The binder, a helical minibinder of 92 residues, covered a surface of bacterial ferredoxin where short helices and cysteine-bearing loops formed a largely nonpolar patch bordered by acidic side chains. All structures and binding effects described here were computed, not measured.

Target sequence: MAYVIAEPCVGTKDNSCTEVCPVDCIHPTPDEPDYDAATQLYIDPEECIDCDACVEACPVDAIFAEDQIPDEWSAFVDLNAKYFQNA

Starting binder sequence: SPRRIALLIRMKEDFKNREFRRLFMELHRVLESPEISERQFERVVNIIRRMHELSRELSMSELIETLEIMFSHLRSREEMRRLMERARRELQ

Modelled complex:
Amino acid sequence: MAYVIAEPCVGTKDNSCTEVCPVDCIHPTPDEPDYDAATQLYIDPEECIDCDACVEACPVDAIFAEDQIPDEWSAFVDLNAKYFQNA
Amino acid sequence: SPRRIALLIRMKEDFKNREFRRLFMELHRVLESPEISERQFERVVNIIRRMHELSRELSMSELIETLEIMFSHLRSREEMRRLMERARRELQ
Repeated sequence: MAYVIAEPCVGTKDNSCTEVCPVDCIHPTPDEPDYDAATQLYIDPEECIDCDACVEACPVDAIFAEDQIPDEWSAFVDLNAKYFQNA
Repeated sequence: SPRRIALLIRMKEDFKNREFRRLFMELHRVLESPEISERQFERVVNIIRRMHELSRELSMSELIETLEIMFSHLRSREEMRRLMERARRELQ
């Protein structure tokens, strides 16, 4: 199970979560080329270790454990995962 | 809070140590159990003691506080606080 960044991050991209993630699984960071174009930040579910650090750090409360995400934002589960997938 | 975020950033440096990371993951697995037996609690204390021995960034009190933050999703806030307070007493 992983954590998921949802709707409140859209247009915010605060980056506190990227600073605290112990495995650096949250992208894009401000120094990455995709940062300006990305609408939100995304958590890589393959690398996430299921800690709560990013939740504590997020100032807009955008981040949830996958099994605790509000139903209205369930589409963000796939959205986070798809960011890291190449076809 | 700025203090809690600073603790998380400092613990991130300790995650560069493979044994520290392994112990964190082991502690996570023990705490996933819906109930913590006395034997499992002894294991929790021993894991935290070992993590503190490896930590270059955090005092024992800071380590326990940071672990409480990082594991707050695994059980109720009150249960996690009580468990960590009990561990703190054993680790003094």

In the starting model, binder helix 1 lay across the target's Glu19–Asp24 and Ala53–Ala57 segments. Helix 2 met target Ile49–Cys51, while helix 4 and the following loop reached target Tyr3, Cys51, Asp52 and Glu56. Each round mutated the reference, meaning the best design so far, and was judged against it. Throughout, mutated residues belong to the binder and their contact partners to the target.

## Round 1: Met70→Lys

In the Met70→Lys variant, the binder's predicted hold on the target was far weaker. Met70, in helix 4, had rested against target Cys51 and shared a backbone hydrogen bond with Asp52. The variant could not be placed reliably, but burying a charge at this nonpolar contact was a plausible cost.

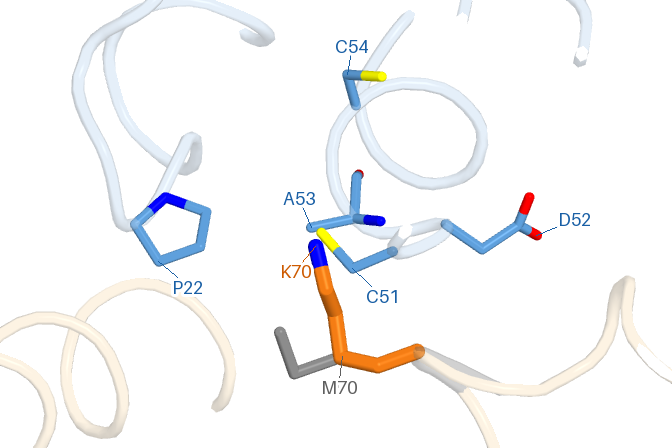
Met70→Lys overlaid on the reference pose, with the old side chain gray, the new one orange, and target residues including Cys51 and Asp52 blue. Here and below, any dashes link polar atoms that lie close in one sampled model; the text goes by what most predictions agree on, which may be fewer bonds.

## Round 2: Arg4→Ala + Leu8→Tyr

The Arg4→Ala + Leu8→Tyr variant, modelled with the target, was seemingly a weaker binder. In helix 1, alanine gave up the salt bridge to target Glu56, while tyrosine kept leucine's contacts with Ala53 and Glu56 but not Val20. Binder Ser1 and Ile5 picked up Glu56, but binder Ile69 lost it, and the hydrogen bonds from binder Met70 and Ser72 to Asp52 disappeared. Neither mutation could be blamed alone.

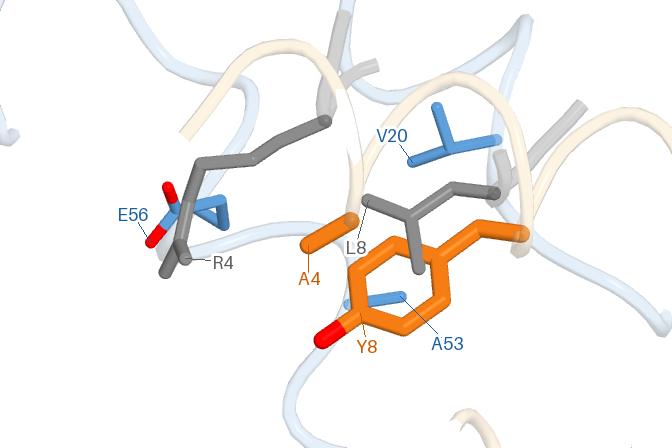
Arg4→Ala + Leu8→Tyr beside target Val20, Ala53 and Glu56.

## Round 3: Ile5→Ala + Leu8→Phe

With Ile5→Ala + Leu8→Phe, the modelled association seemed to deteriorate. Phenylalanine retained leucine's partners, but alanine lost isoleucine's contact with target Ala57 and only grazed Val20. Packing of binder Lys12 on Pro22 and binder His73 on Asp52 also lapsed, suggesting that redistributing bulk along helix 1 disturbed the fit.

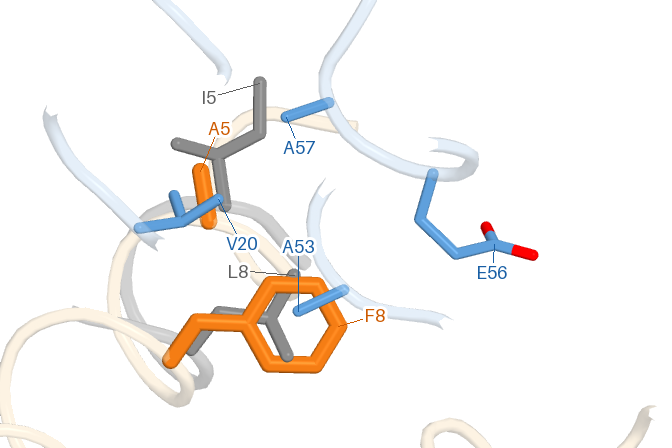
Ile5→Ala + Leu8→Phe beside target Val20, Ala53, Glu56 and Ala57.

## Round 4: Leu8→Ile + Phe15→Thr

For this binder, Leu8→Ile + Phe15→Thr greatly hindered predicted binding. The ring of Phe15, in helix 1, had spanned target Pro22 and Ile49, a gap that threonine was probably too small to fill. Both new residues were also β-branched, which helices tend to disfavor. No dependable complex emerged to test either explanation.

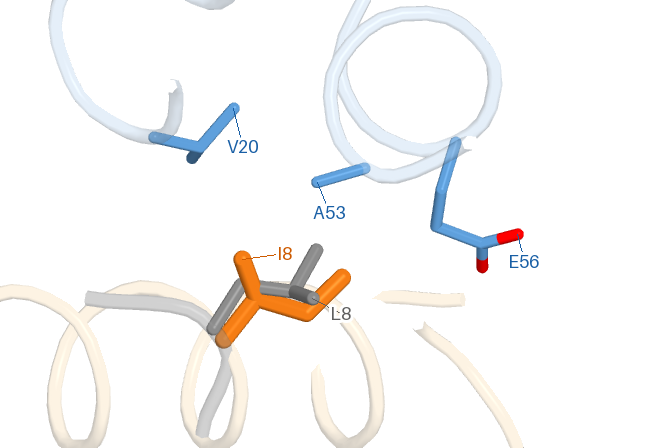
Leu8→Ile beside target Val20, Ala53 and Glu56.

## Round 5: Phe24→Leu

The effect of Phe24→Leu on computed binding was strongly detrimental. Phe24, in helix 2, had lain against target Ile49 and Cys51, and the variant's position was uncertain. Since leucine is also hydrophobic, the ring's size or flat shape probably mattered.

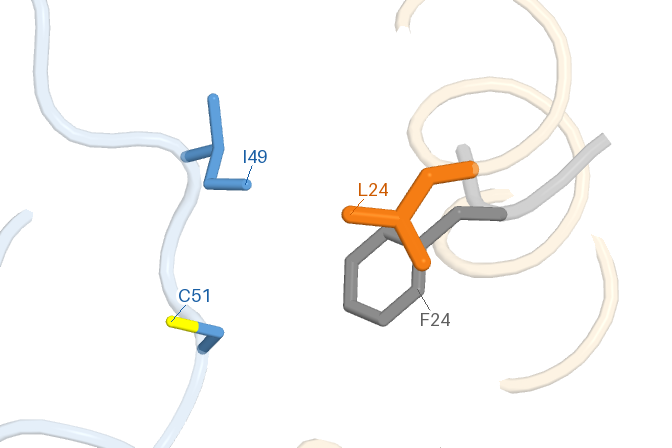
Phe24→Leu beside target Ile49 and Cys51.

## Round 6: Ser1→Ala + Leu8→Ile

In the Ser1→Ala + Leu8→Ile variant, the predicted hold was weaker. The terminal Ser1 had only brushed target Glu56, whereas Leu8 had nestled among Val20, Ala53 and Glu56. Altered branching at position 8 was therefore the likelier cause, although it was not tested alone and the new contacts were unresolved.

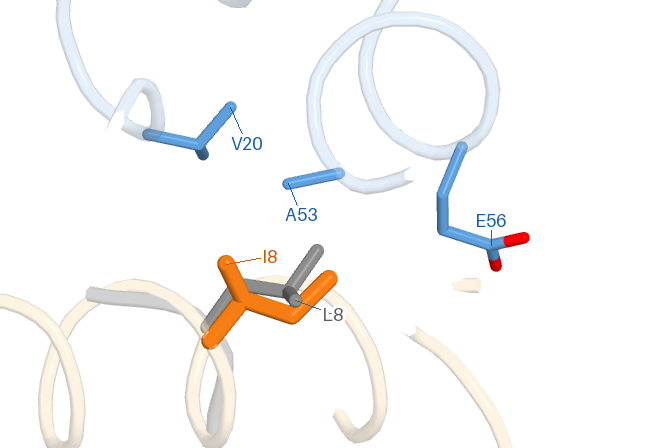
Leu8→Ile among target Val20, Ala53 and Glu56.

## Round 7: Phe15→Tyr + His73→Val

The modelled Phe15→Tyr + His73→Val variant appeared to be a weaker binder. Tyrosine kept target Pro22 and Ile49 and added Val23. In the loop after helix 4, valine still touched target Tyr3 and Asp52, but lacked histidine's Cys51 contact and its hydrogen bonds to Tyr3 and the Asp50 backbone. Those lost polar bonds may have accounted for the decline.

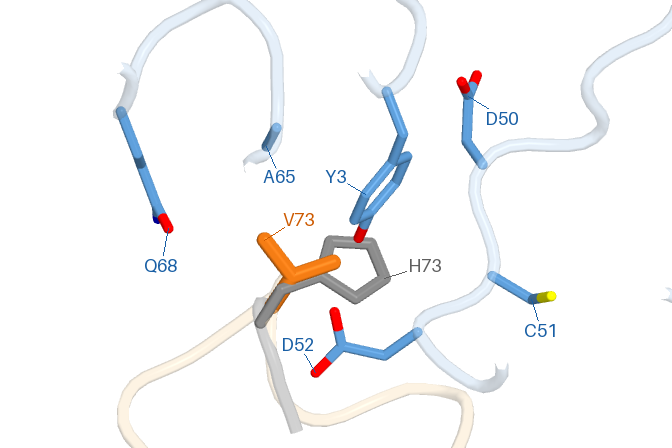
His73→Val beside target Tyr3, Asp50, Cys51 and Asp52.

## Round 8: Lys12→Phe

With Lys12→Phe, the computed association deteriorated sharply. From helix 1, Lys12 had lain along target Cys21 and Pro22, hydrogen-bonded to the Cys21 backbone and formed a salt bridge with Asp24. Phenylalanine could supply neither polar interaction, perhaps explaining why no convincing binding mode was found.

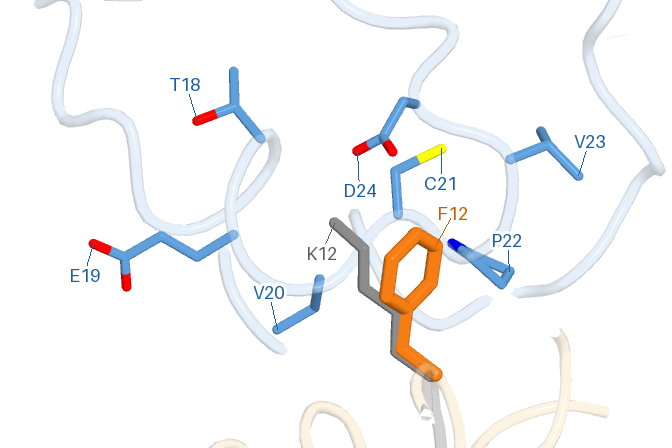
Lys12→Phe overlaid on the reference pose near target Cys21, Pro22 and Asp24.

## Round 9: His28→Lys

For this binder, His28→Lys helped predicted binding. In helix 2, histidine's hydrogen bond to the target Asp50 backbone gave way to lysine packing against that residue. A positive charge plausibly suited this acidic edge, although no salt bridge was seen. The variant replaced the starting design as the reference.

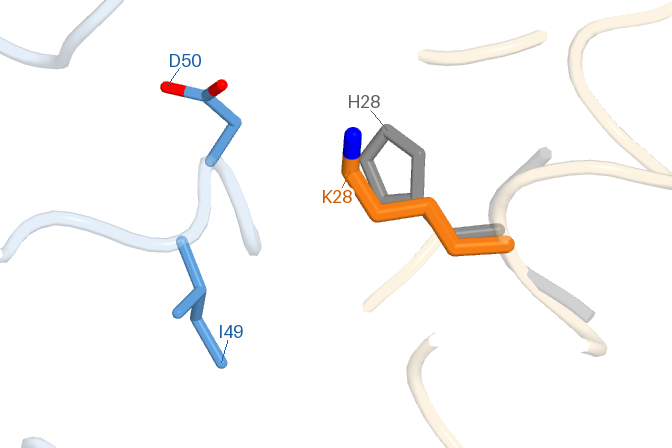
His28→Lys beside target Ile49 and Asp50.

## Round 10: Phe15→Ala + Lys28→His

The predicted effect of Phe15→Ala + Lys28→His was strongly detrimental. Alanine lost target Pro22 and Ile49, and the restored histidine engaged Ile49 instead of Asp50. Binder Met70 gained Pro22, while binder Lys12 lost both that contact and a hydrogen bond it had made to the Glu19 backbone. The decline exceeded the previous round's gain, implicating the missing ring.

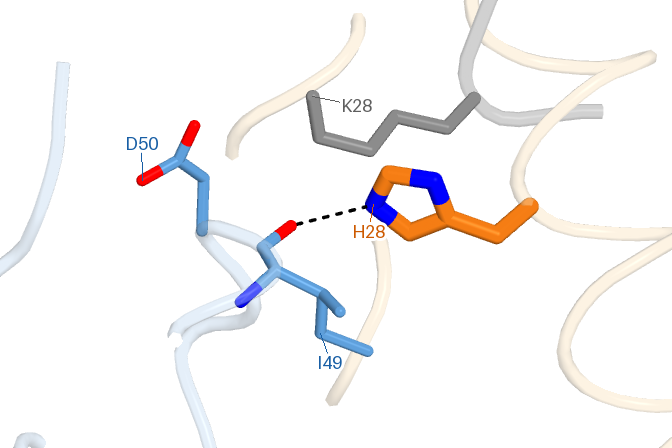
Lys28→His beside target Ile49 and Asp50.

## Round 11: Arg4→Tyr + Lys12→Glu

In the Arg4→Tyr + Lys12→Glu variant, the expected hold was far weaker. The mutations removed the positive partners of target Glu56 and Asp24. No trustworthy arrangement was obtained, but glutamate would probably be repelled by Asp24 and could not donate lysine's hydrogen bonds to the target backbone.

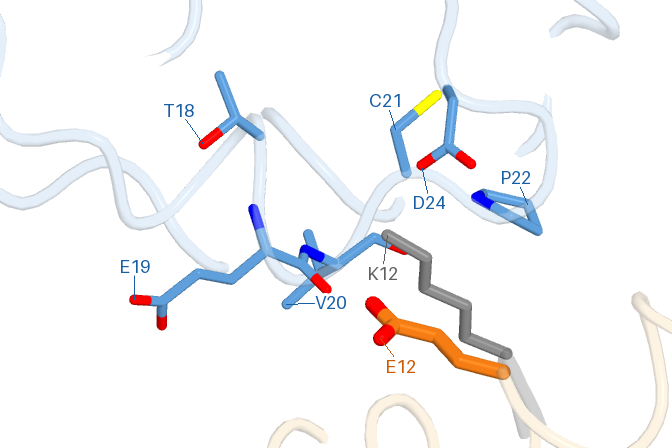
Lys12→Glu beside target Thr18, Glu19, Cys21 and Asp24.

## Round 12: Phe15→Leu + Phe24→Tyr + Lys28→Asn + His73→Asp

As modelled, the Phe15→Leu + Phe24→Tyr + Lys28→Asn + His73→Asp variant was a much weaker binder. It altered both rings contacting target Ile49, removed the positive charge beside Asp50 and put an acid where histidine had met Asp52. Poorer packing and repulsion were both plausible, but the complex was too uncertain to distinguish them.

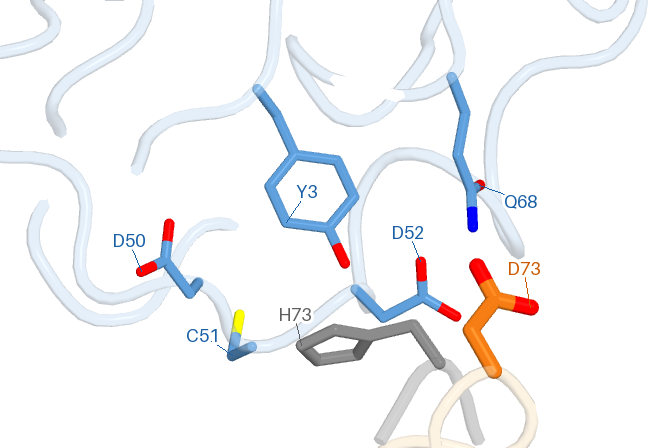
His73→Asp beside target Tyr3, Asp50, Asp52 and Gln68.

## Round 13: Ile9→Val + Ile69→Lys

With Ile9→Val + Ile69→Lys, the predicted association deteriorated greatly. Valine in helix 1 skimmed target Glu19 and Val20, as isoleucine had in the reference. Lysine in helix 4 kept the Glu56 contact and added salt bridges to Asp52 and Glu56, while binder Ser1 gained a hydrogen bond to Glu56. These apparently favorable contacts did not explain the result.

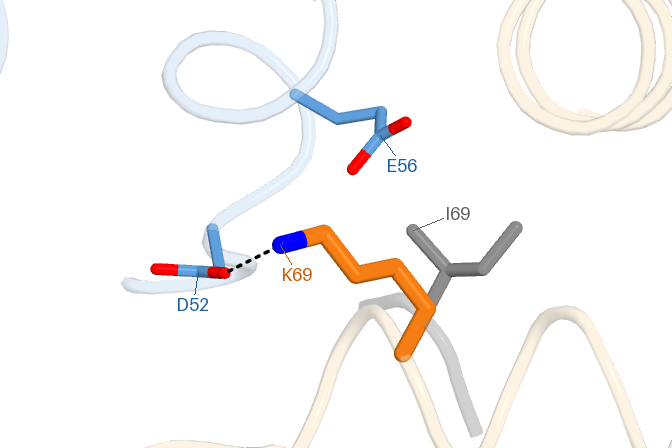
Ile69→Lys beside target Asp52 and Glu56.

## Round 14: Phe15→Leu + Arg21→Tyr + Ile69→Pro + His73→Lys

For this binder, Phe15→Leu + Arg21→Tyr + Ile69→Pro + His73→Lys severely hindered computed binding. Arg21, in helix 2, had been marginal, but the others had engaged target Pro22, Ile49, Glu56 and the region around Tyr3. Proline may also have distorted helix 4. Without a reliable structure, no single cause could be assigned.

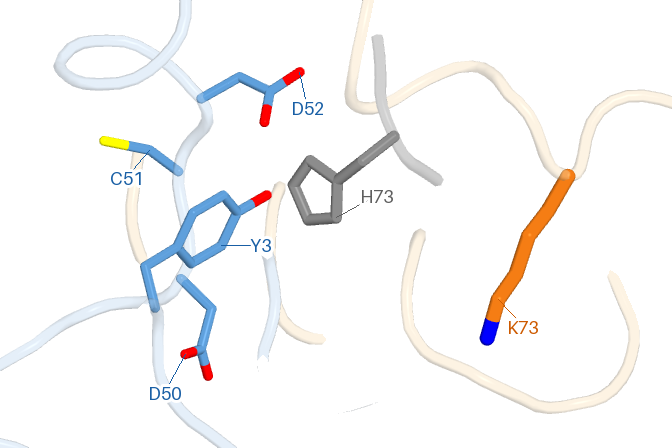
His73→Lys overlaid on the reference pose near target Tyr3, Asp50, Cys51 and Asp52.

## Round 15: Arg21→Lys + Ser72→Arg

The effect of Arg21→Lys + Ser72→Arg on predicted binding was favorable. Position 21 remained peripheral. In the loop, serine had hydrogen-bonded to target Asp52, whereas the longer arginine lay against both Asp52 and Glu56 and formed salt bridges with them, making it the likelier contributor. Binder Met70 gained Ala53, and binder Lys12 lost its bond to the Glu19 backbone. Both mutations were carried forward.

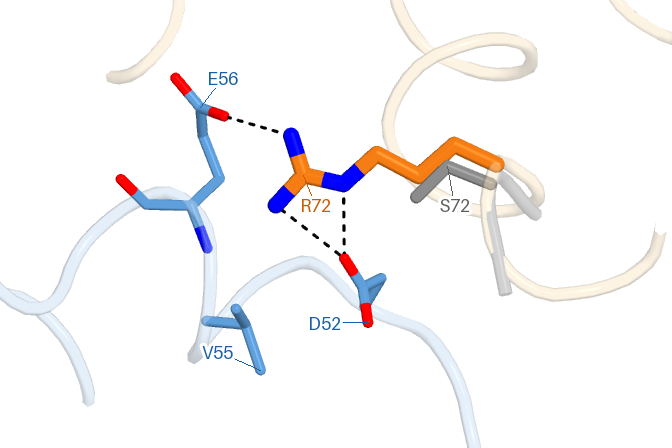
Ser72→Arg beside target Asp52, Val55 and Glu56.

## Round 16: Ile69→His + Met70→Tyr

In the Ile69→His + Met70→Tyr variant, the modelled hold was far weaker. Ile69 had leaned on target Glu56, and Met70 on Cys51 and Ala53. Rigid rings may have fitted poorly where aliphatic chains had sat, although the variant's placement remained doubtful.

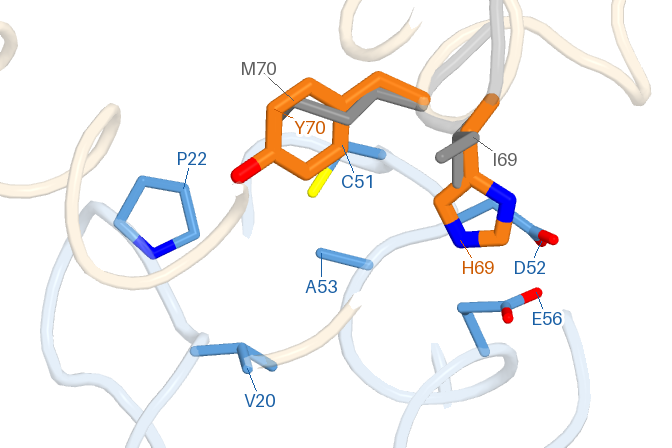
Ile69→His + Met70→Tyr overlaid on the reference pose near target Cys51, Ala53 and Glu56.

## Round 17: Arg4→Asn

The Arg4→Asn variant, modelled with the target, was seemingly no different as a binder. Asparagine still touched target Glu56, replacing the salt bridge with a hydrogen bond, and the backbone of binder Ser1 added another. Neutral polar contacts apparently sufficed here. The reference kept Arg4.

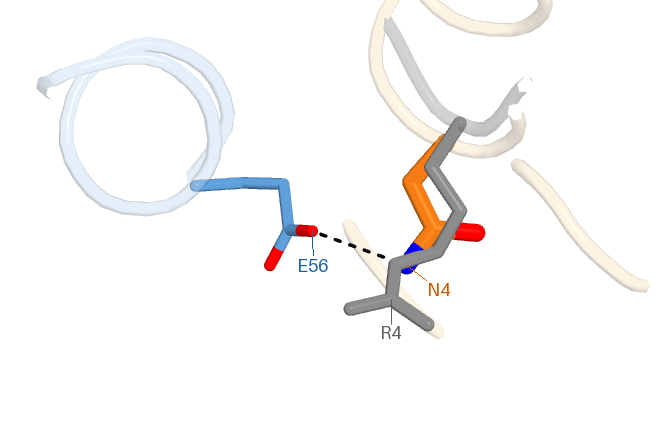
Arg4→Asn beside target Glu56.

## Round 18: Ile9→Lys + Arg43→Glu + Asn46→Ser + His73→Asn

With Ile9→Lys + Arg43→Glu + Asn46→Ser + His73→Asn, the computed association seemed to improve. Lysine turned a glancing contact with target Glu19 into packing and a salt bridge. Asn73 gave up histidine's contacts with Asp50–Asp52, but kept a hydrogen bond to Tyr3 and added one to Gln68. Positions 43 and 46, in helix 3, had no persistent target contact before or after. All four mutations entered the reference, their separate contributions unknown.

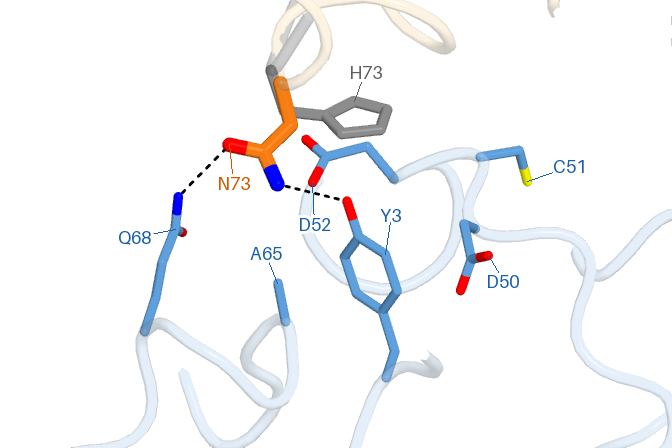
His73→Asn beside target Tyr3, Asp52 and Gln68.

## Round 19: Phe24→His

For this binder, Phe24→His hindered predicted binding. Histidine scarcely reached target Ile49, against which phenylalanine had rested, and binder Lys28 lost its contact with Asp50. Together with round 5, this suggested that the site preferred a side chain both large and nonpolar.

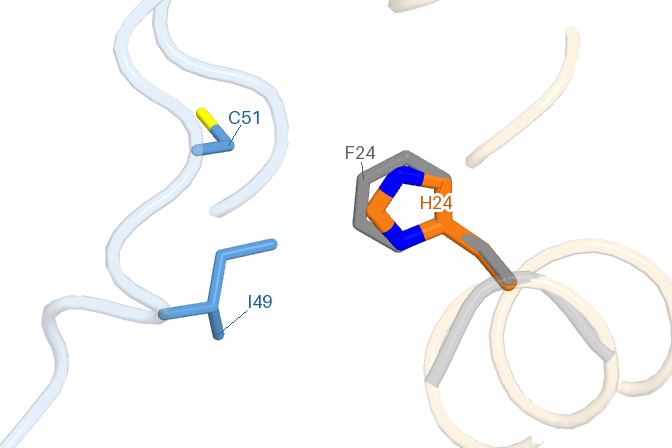
Phe24→His beside target Ile49 and Cys51.

## The resulting design and the target's preferences

The best design was that of round 18, predicted to bind far better than the start. It carried Ile9→Lys + Arg21→Lys + His28→Lys + Arg43→Glu + Asn46→Ser + Ser72→Arg + His73→Asn.

Final binder sequence: SPRRIALLKRMKEDFKNREFKRLFMELKRVLESPEISERQFEEVVSIIRRMHELSRELSMSELIETLEIMFRNLRSREEMRRLMERARRELQ

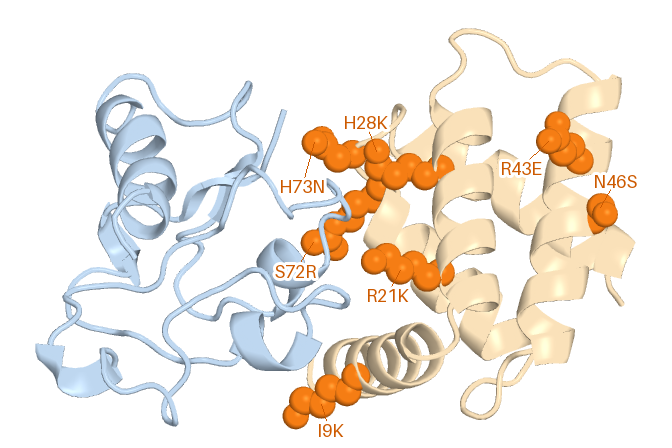
The final complex, with the target pale blue, the binder pale orange and side chains differing from the start shown as orange spheres.

The predictions favored a closely fitted nonpolar center: binder Phe15 and Phe24 around target Ile49, Leu8 against Val20 and Ala53, and a flexible Met70 against Cys51 and Ala53. Every variant altering these positions fared worse, although only positions 24 and 70 were mutated singly.

Around that center, they favored long, positive binder side chains facing target acids: Lys12 at Asp24 and the nearby backbone, Lys28 at Asp50 and, on evidence from combined mutations, Lys9 at Glu19 and Arg72 at Asp52 and Glu56. Neutral hydrogen bonding appeared suitable at binder position 73 and sufficient at position 4.

They argued against shrinking the phenylalanines, replacing Lys12 or putting a charge at position 70. Binder Ile5 and Ile69 also seemed best retained, and the variant carrying Lys69 showed that extra salt bridges did not guarantee stronger predicted binding, even on this acidic target.